The target is KstR2, a helix-turn-helix transcriptional repressor from Micrococcaceae. Its site comprises two helical stretches and their neighbouring loops, where hydrophobic side chains lie beside charged ones.

Target sequence: MAIRGSYAKGIAKRAEILDVALEVFATEGYRGTSLRKVASLCNLSLAGVMHYFESKEDLLVQILRRRDDANTIAGTTEEQEDAFAAALGRGPSEPGLVALYVTMAAAAANPEHPAAAYFQERNAKLMELSVDSYYKDKHQPGAEELDYFRAMARVILAAADGLQLRWLVDPSVDVAGDIKLLTKATRESMSLKLKQWAPASE

Starting binder, a 118-residue nanobody: EVQLVESGGGLVQPGRSLTLSCAASGFTFGLYAMGWYRQAPGKQRELVAAIDTSYIVYADSVKGRFTISRDNAKNSIYLQMNSLRPEDTALYYCARISRSPDDDNDVWGQGTQVTVSS

Computed backbone of the complex, before any changes:
């Protein structure tokens, strides 16, 4: 029936808009001309595109959510964490999406901006995956050990955001390499701390 | 191969609640809008609810009573059905909604029967 098809067509059109936006924004970012290009490629006016979203700010956040969904695979916690890390390494090939990400990260400081909920949810998910991945097949951590691990993971996540910002200013920055270096250093720190928390071996 | 496997259907009394689940495999789950459709005997299949990212659509007949949710890490969607009525009796299908508005290539599961009766 046409009513059932109407809902499905609306859902499909919104998905098309987001997929086109991902492609356009990968190089161009979120400038006003970029949104007009998205509209043109979808055979819509700009107003027609905006019909599917609560605001321009919402649309920009939904593009980042779509990128995250495209990078998510079903699997173990470790496989999901690896997929998110691999997405970080693809940033230099998608400079417009890096710029969008950094801009929305700053906007998230306003609790009424749609980015606030997005980043809260994203950061919590990434932290949970990191904890689950690290402590799989290991002893159950006490509160002090877990707090230390979360602080180290938070530093890595914050550094990834900051390095992407620096890369936008100075493309010679090696975001993936610097994160790899930091991750190695924090794992060495965790290894030393584990000796302090683990029972003495015989 | 794309597979959609529904579960959670059954016989319930009016006013009660039921949760449907759909496990998906064989495609990149996060790239697709997903939905629940239903078909009552002698009637056409109709959309009940759909979800893409956090964007959600409900049929008017179920708004306020049904809640769709999704978990991309588990390749699953859910339908919480509260305050069930006899007219909710139908075969409920999980669907992967086509990414193209001009293309009618939705993919369907086999369905799970929900029967609301005294």
């Amino acid at each position: 029936m046409a009513i059932r098809g109407s809902y499905a067509k609306g859902i499909a059109k919104r998905a098309e808009i987001l997929d086109v936006a991902l492609e356009v924004f990968a190089t161009e970012g979120y400038r006003g001309t970029s949104l007009r290009k998205v509209a043109s490629l979808c055979n819509l006016s700009l107003a027609g595109v905006m019909h599917y979203f609560e605001s321009k700010e919402d649309l920009l956040v939904q593009i980042l959510r779509r990128r995250d969904d495209a990078n998510t695979i079903a699997g173990t916690t470790e496989e999901q964490e690896d997929a998110f890390a691999a997405a970080l390494g693809r940033g230099p090939s998608e400079p417009g999406l890096v710029a969008l990400y950094v801009t929305m990260a700053a906007a998230a400081a306003n609790p009424e901006h749609p980015a606030a909920a997005y980043f809260q949810e994203r950061n919590a998910k990434l932290m949970e995956l990191s904890v689950d991945s690290y402590y799989k097949d290991k002893h159950q951590p006490g509160a002090e050990e877990l707090d230390y691990f979360r602080a180290m993971a938070r530093v890595i996540l914050a550094a990834a955001d900051g390095l992407q910002l620096r890369w936008l200013v100075d493309p010679s920055v090696d975001v993936a390499g610097d994160i790899k270096l930091l991750t190695k250093a924090t794992r060495e720190s965790m290894s030393l701390k584990l000796k302090q928390w683990a029972p003495a071996s015989e | 191969e794309v597979q959609l496997v529904e579960s959670g259907g059954g016989l319930v009394q009016p006013g009660r609640s039921l949760t449907l689940s759909c496990a998906a495999s064989g495609f990149t789950f996060g790239l697709y809008a997903m939905g629940w459709y239903r078909q009552a005997p002698g009637k056409q299949r109709e959309l009940v609810a759909a979800i893409d990212t956090s964007y959600i659509v409900y049929a008017d007949s179920v708004k306020g009573r049904f809640t769709i949710s999704r978990d991309n890490a588990k390749n699953s969607i859910y339908l919480q059905m509260n305050s069930l009525r006899p007219e909710d009796t139908a075969l409920y299908y999980c669907a992967r909604i086509s990414r193209s508005p001009d293309d009618d290539n939705d993919v369907w599961g086999q369905g799970t029967q929900v029967t609301v009766s005294s």

Numbering is sequential along each chain rather than by an antibody scheme. The target's two stretches run from Tyr7 to Asp19 and from Gln62 to Ala70, and the binder meets them with its three complementarity-determining regions (CDRs) and part of its framework. All structures and changes in binding described here come from computation, not measurement. Each variant is made from, and compared with, the best design so far, called the incumbent.

## Variant 1: Ser54Ala

Ser54Ala, in CDR2, gives a binder predicted to be on par with the incumbent. Serine only grazes target Gln62 and Arg65, whereas alanine rests against Arg65. Elsewhere, binder Asn72 gains contact with target Thr72, and binder Ala50 loses target Ile11. The starting design remains the incumbent.

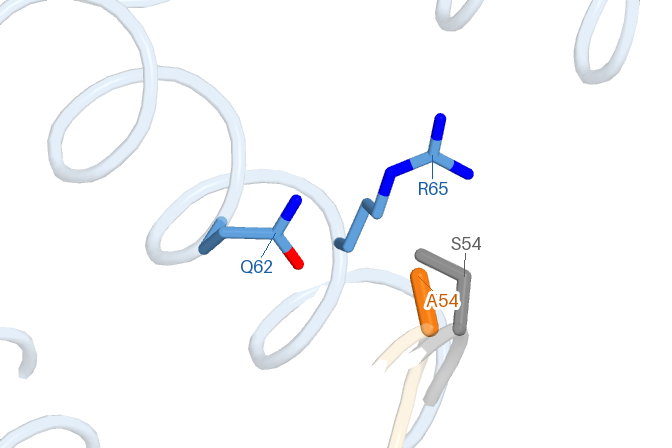
Ser54Ala beside target Gln62 and Arg65, with the old side chain gray, the new one orange and target residues blue. In every panel, a dashed line is a polar contact in that particular model; the text counts only contacts that most of the models share.

## Variant 2: Ser100Leu

Compared with the incumbent, Ser100Leu in CDR3 produces looser predicted binding. Serine makes only glancing contact with target Ala12, and the leucine variant cannot be placed confidently on the target. So faint a contact does not explain the loss.

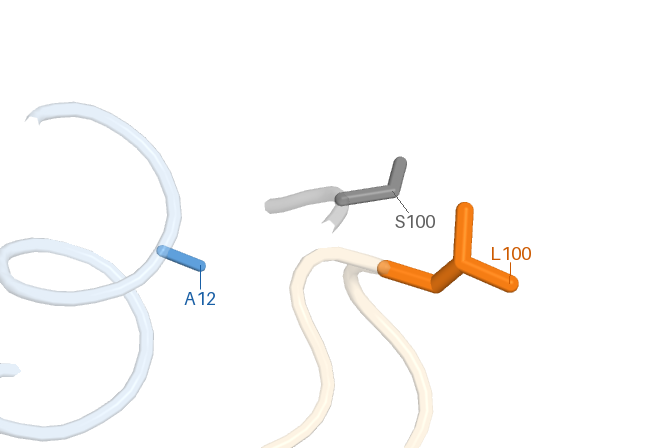
Ser100Leu beside target Ala12.

## Variant 3: Asp52Tyr

For Asp52Tyr, in CDR2, the computed strength of binding shrinks. Aspartate forms salt bridges with target Arg14 and Arg66; with tyrosine, no reliable pose emerges. A bulky, neutral ring probably cannot replace a carboxylate between two positive charges.

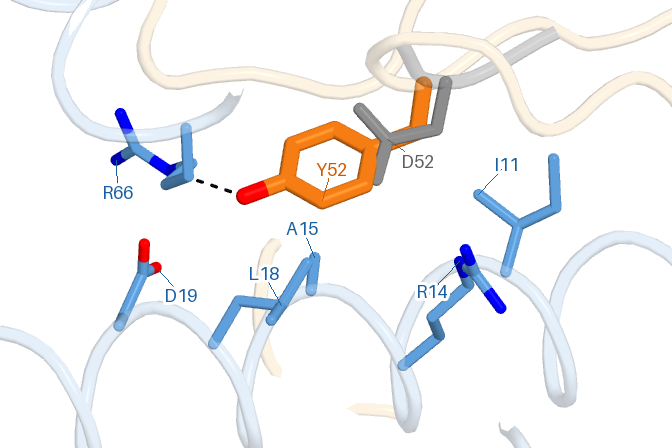
Asp52Tyr among target residues including Ile11, Arg14 and Arg66.

## Variant 4: Tyr55Trp

Calculations indicate that Tyr55Trp, in CDR2, disfavors complex formation. Tyrosine lies against target Ile11 and Arg14, while the tryptophan variant's placement is uncertain. The larger indole may not fit the same surface.

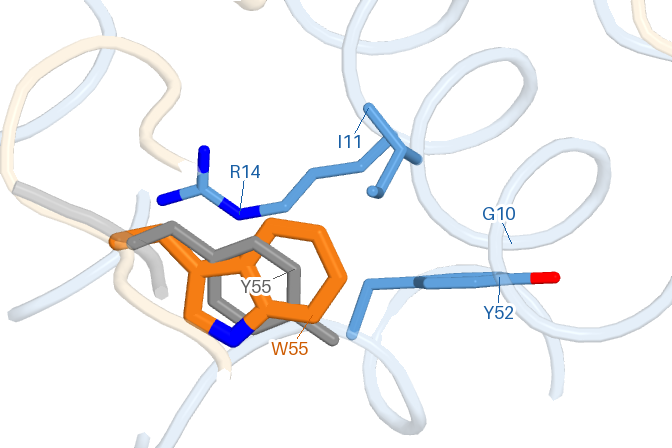
Tyr55Trp with target Gly10, Ile11, Arg14 and Tyr52.

## Variant 5: Leu31Val

Once Leu31Val is introduced into CDR1, the binder is expected to be neither tighter nor weaker. Both residues touch target Ala70 and hydrogen-bond to target Arg66 through their backbone, an interaction that need not depend on side-chain length. Added framework contacts with target Met1 and Thr72 bring no evident benefit, and the edit is not kept.

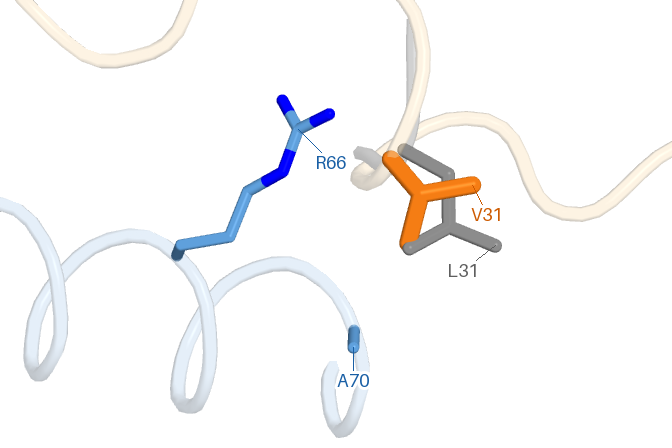
Leu31Val beside target Arg66 and Ala70.

## Variant 6: Arg99Leu

Arg99Leu, in CDR3, is predicted to make a poorer binder than the incumbent. Arginine forms a salt bridge with target Asp19, although it also sits near the like charge of target Arg66. The leucine variant has no dependable pose, suggesting that relief from repulsion does not repay the loss of a polar partner for Asp19.

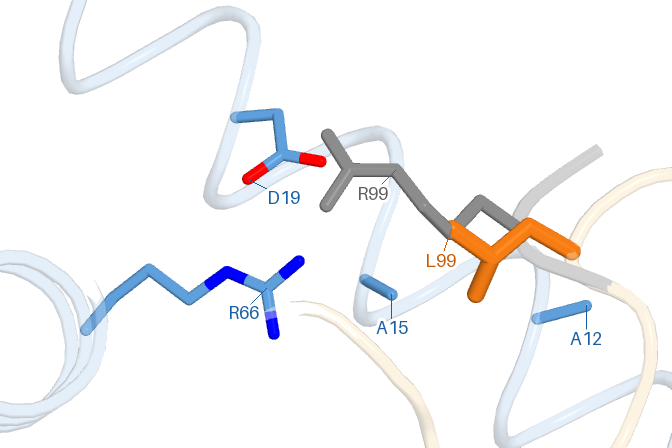
Arg99Leu with target Ala12, Ala15, Asp19 and Arg66.

## Variant 7: Val57Leu

Set against the incumbent, Val57Leu in CDR2 produces equivalent modelled binding. Either aliphatic side chain covers target Tyr7 and Ile11, though with leucine, binder Tyr55 loses its contact with Ile11. The extra carbon appears to be tolerated without helping, and valine stays.

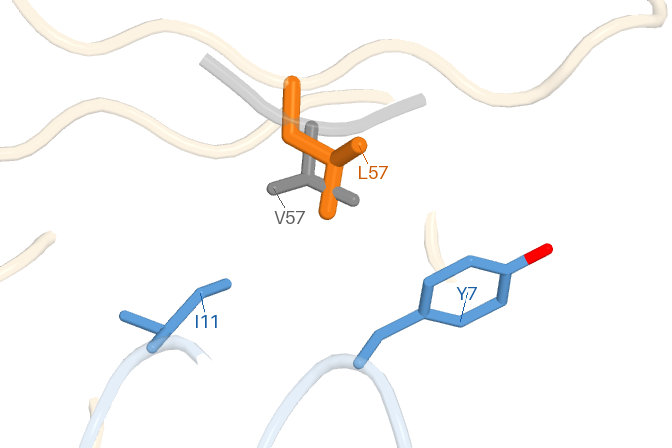
Val57Leu beside target Tyr7 and Ile11.

## Variant 8: Ser98Lys

For Ser98Lys, in CDR3, predicted binding strength falls. Serine scarcely reaches target Ala12, and the lysine variant yields no trustworthy arrangement. The contacts leave the cause open.

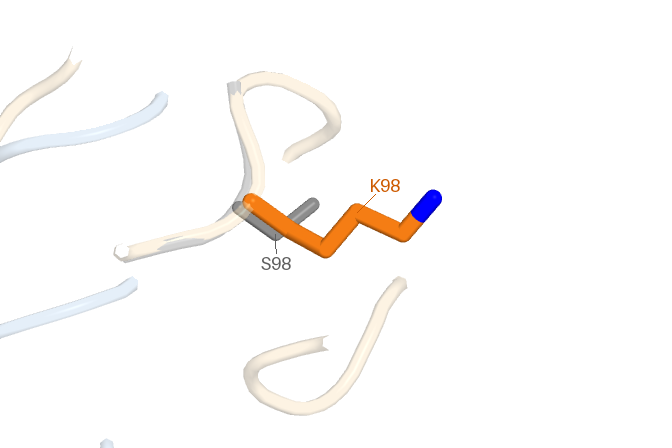
Ser98Lys, with no target residue close enough to be drawn.

## Variant 9: Tyr55Gly

Tyr55Gly is calculated to disfavor association with the target. Glycine removes the ring that meets target Ile11 and Arg14, and the pose becomes uncertain. Since tryptophan also fares worse, this CDR2 position seems to need a side chain of about tyrosine's size and shape.

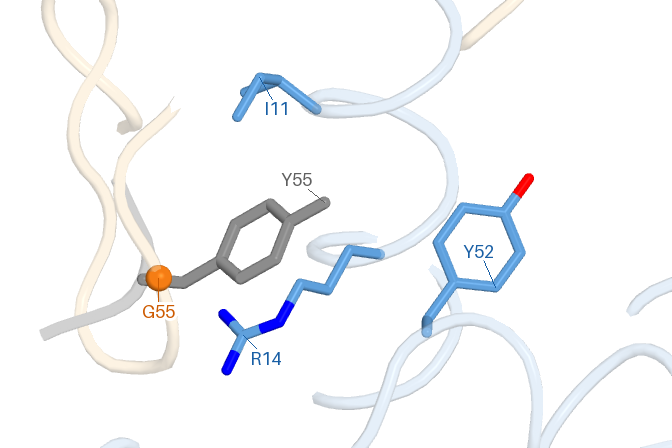
Tyr55Gly laid onto the earlier design's pose, with target Ile11, Arg14 and Tyr52.

## Variant 10: Asp106Leu

With Asp106Leu in CDR3, the modelled binder becomes neither tighter nor weaker. Neither residue holds a steady target contact here, which may explain the indifference. Elsewhere, the binder gains packing against target Arg65 and Thr72 but loses some against Ile11. The edit is set aside.

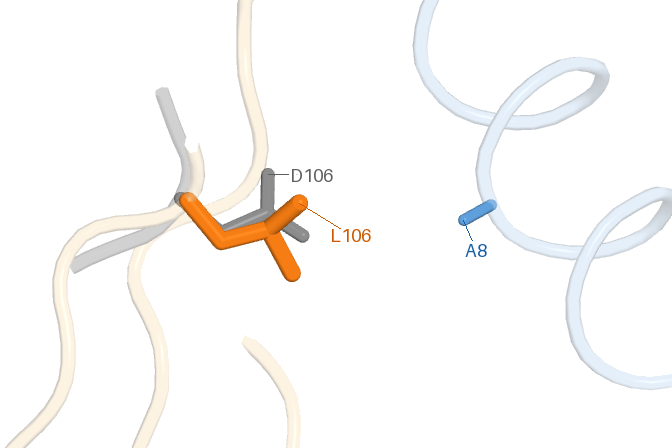
Asp106Leu with target Ala8.

## Variant 11: Pro101Leu

Pro101Leu, in CDR3, is expected to give a poorer binder than the incumbent. Proline sits against target Ala12 and Lys13, whereas the leucine variant cannot be positioned reliably. Proline restricts the backbone, so its replacement may loosen the loop's shape.

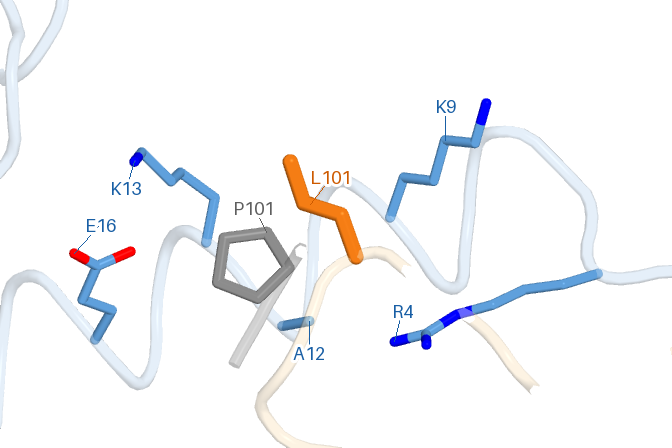
Pro101Leu among target residues including Ala12, Lys13 and Glu16.

## Variant 12: Gly30Phe

Relative to the incumbent, Gly30Phe in CDR1 produces looser computed binding. Glycine just brushes target Arg66 and Asp69, and phenylalanine leaves the complex poorly defined. The ring may lack room, or the loop may need glycine's backbone freedom.

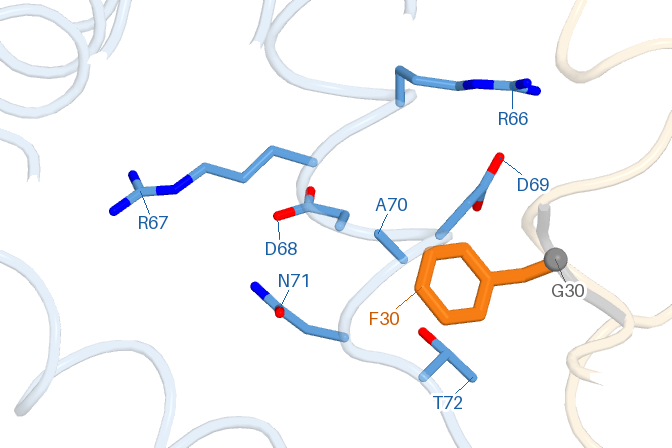
Gly30Phe laid onto the earlier design's pose, with target residues Arg66 through Thr72.

## Variant 13: Arg99Ser

For Arg99Ser, the expected strength of binding declines. The edit removes CDR3's salt bridge to target Asp19, and no convincing pose results. Unlike leucine, serine is polar, but it is probably too short to reach that carboxylate.

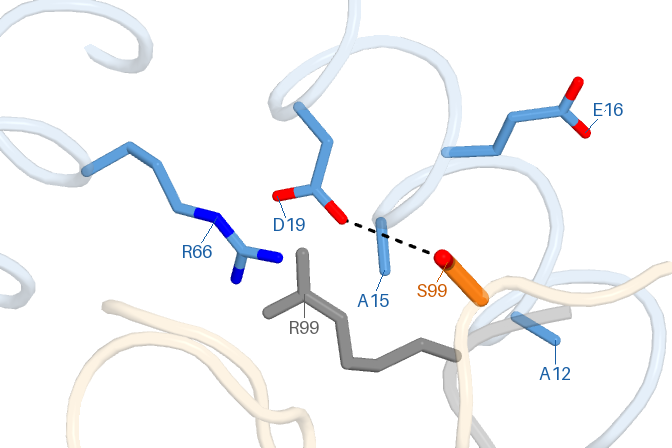
Arg99Ser with target Ala12, Ala15, Glu16, Asp19 and Arg66.

## Variant 14: Ser54Asp

Calculations indicate that Ser54Asp, in CDR2, strongly favors complex formation. Where serine hardly engages the target, aspartate hydrogen-bonds to Gln62 and lies against Arg65, forming a salt bridge with it. Alanine also touches Arg65 but brings no gain, so charge and hydrogen bonding are the likely causes.

Other contacts shift too. Binder Thr53 and Asp60 gain hydrogen bonds to target Gln62 and Tyr7, respectively, and binder Asp52 meets target Ile11, while binder Pro101 loses target Ala12. This variant replaces the starting design as the incumbent.

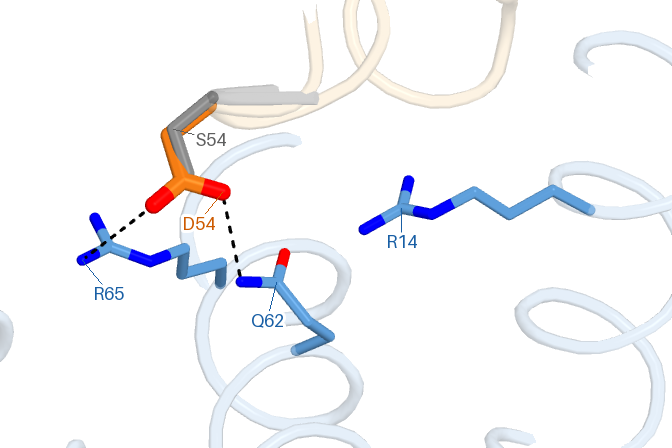
Ser54Asp with target Arg14, Gln62 and Arg65.

## Variant 15: Ala50Met

Once Ala50Met is added to CDR2, the binder is predicted to become much weaker. Alanine's methyl group already touches target Ile11, and the methionine variant has no well-defined placement. The longer side chain probably crowds a closely fitted patch.

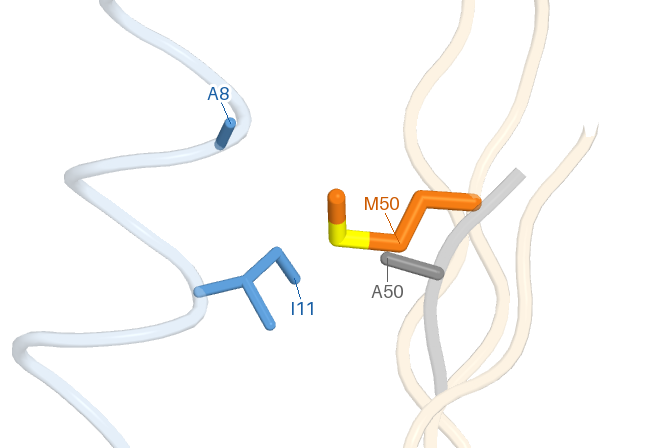
Ala50Met beside target Ala8 and Ile11.

## Variant 16: Asp52Ser

Asp52Ser is predicted to make a far poorer binder than the incumbent. This CDR2 aspartate touches target Ile11, makes a backbone hydrogen bond with Arg14, and pairs with the charges of Arg14 and Arg66. Serine gives no reliable pose. Because both small and large neutral replacements fare worse, the negative charge is probably what matters.

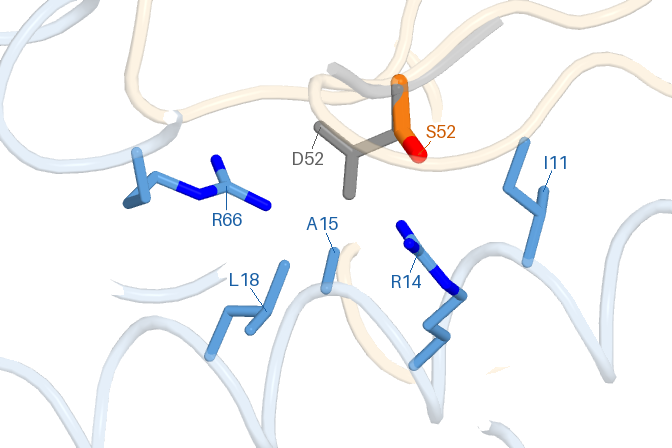
Asp52Ser laid onto the earlier design's pose, with target residues including Ile11, Arg14 and Arg66.

## Variant 17: Arg99His

Compared with the incumbent, Arg99His in CDR3 produces tighter predicted binding. Histidine preserves arginine's packing against target Ala15, Glu16 and Asp19, and exchanges the salt bridge to Asp19 for a hydrogen bond. Being mostly neutral, it no longer sets a positive charge beside target Arg66. It plausibly relieves repulsion while still partnering Asp19, which leucine and serine, tried before Ser54Asp, are ill suited to do. The edit is kept.

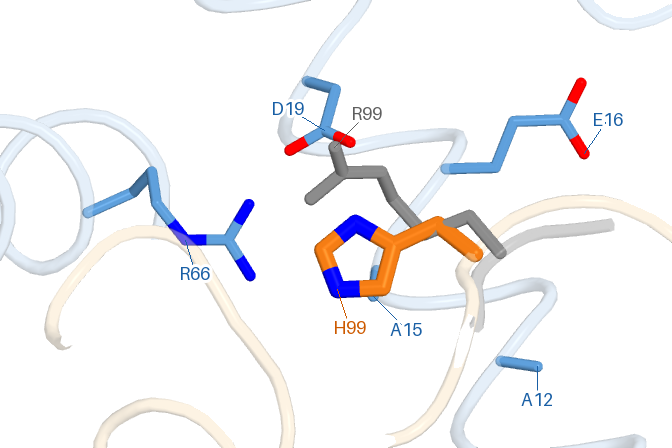
Arg99His with target Ala12, Ala15, Glu16, Asp19 and Arg66.

## The resulting design

The best design overall is Ser54Asp/Arg99His. It is predicted to bind far better than the starting nanobody, with moderate confidence in the modelled interface.

Final sequence: EVQLVESGGGLVQPGRSLTLSCAASGFTFGLYAMGWYRQAPGKQRELVAAIDTDYIVYADSVKGRFTISRDNAKNSIYLQMNSLRPEDTALYYCARISHSPDDDNDVWGQGTQVTVSS

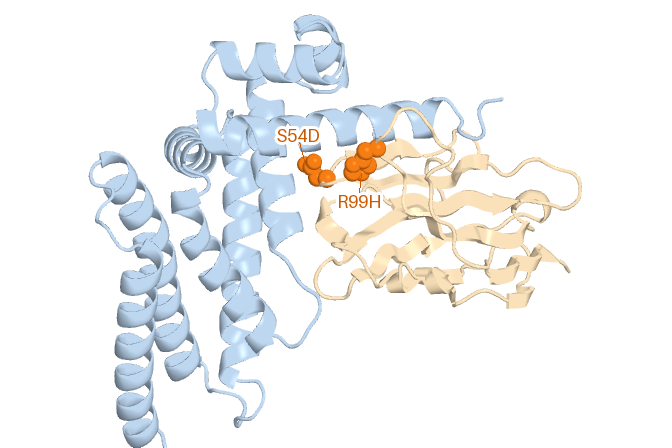
The whole final complex, with the target pale blue, the binder pale orange and the side chains changed by Ser54Asp/Arg99His as orange spheres.

Against this target, the predictions favor an acidic CDR2, with binder Asp52 facing target Arg14 and Arg66, and binder Asp54 facing target Gln62 and Arg65. At binder position 99, they favor a polar, largely uncharged side chain long enough to reach target Asp19. Around target Ile11, they favor a close fit, with a small binder Ala50 and the ring of binder Tyr55. The final model also has CDR3 engaging target Arg4, though no variant isolates the value of those contacts.

Conservative aliphatic edits appear tolerated at binder positions 31 and 57. The predictions argue against neutralizing Asp52, markedly resizing Tyr55, putting leucine or serine at 99, exchanging Pro101 for leucine, or adding bulk at the binder's small Gly30, Ala50, Ser98 and Ser100.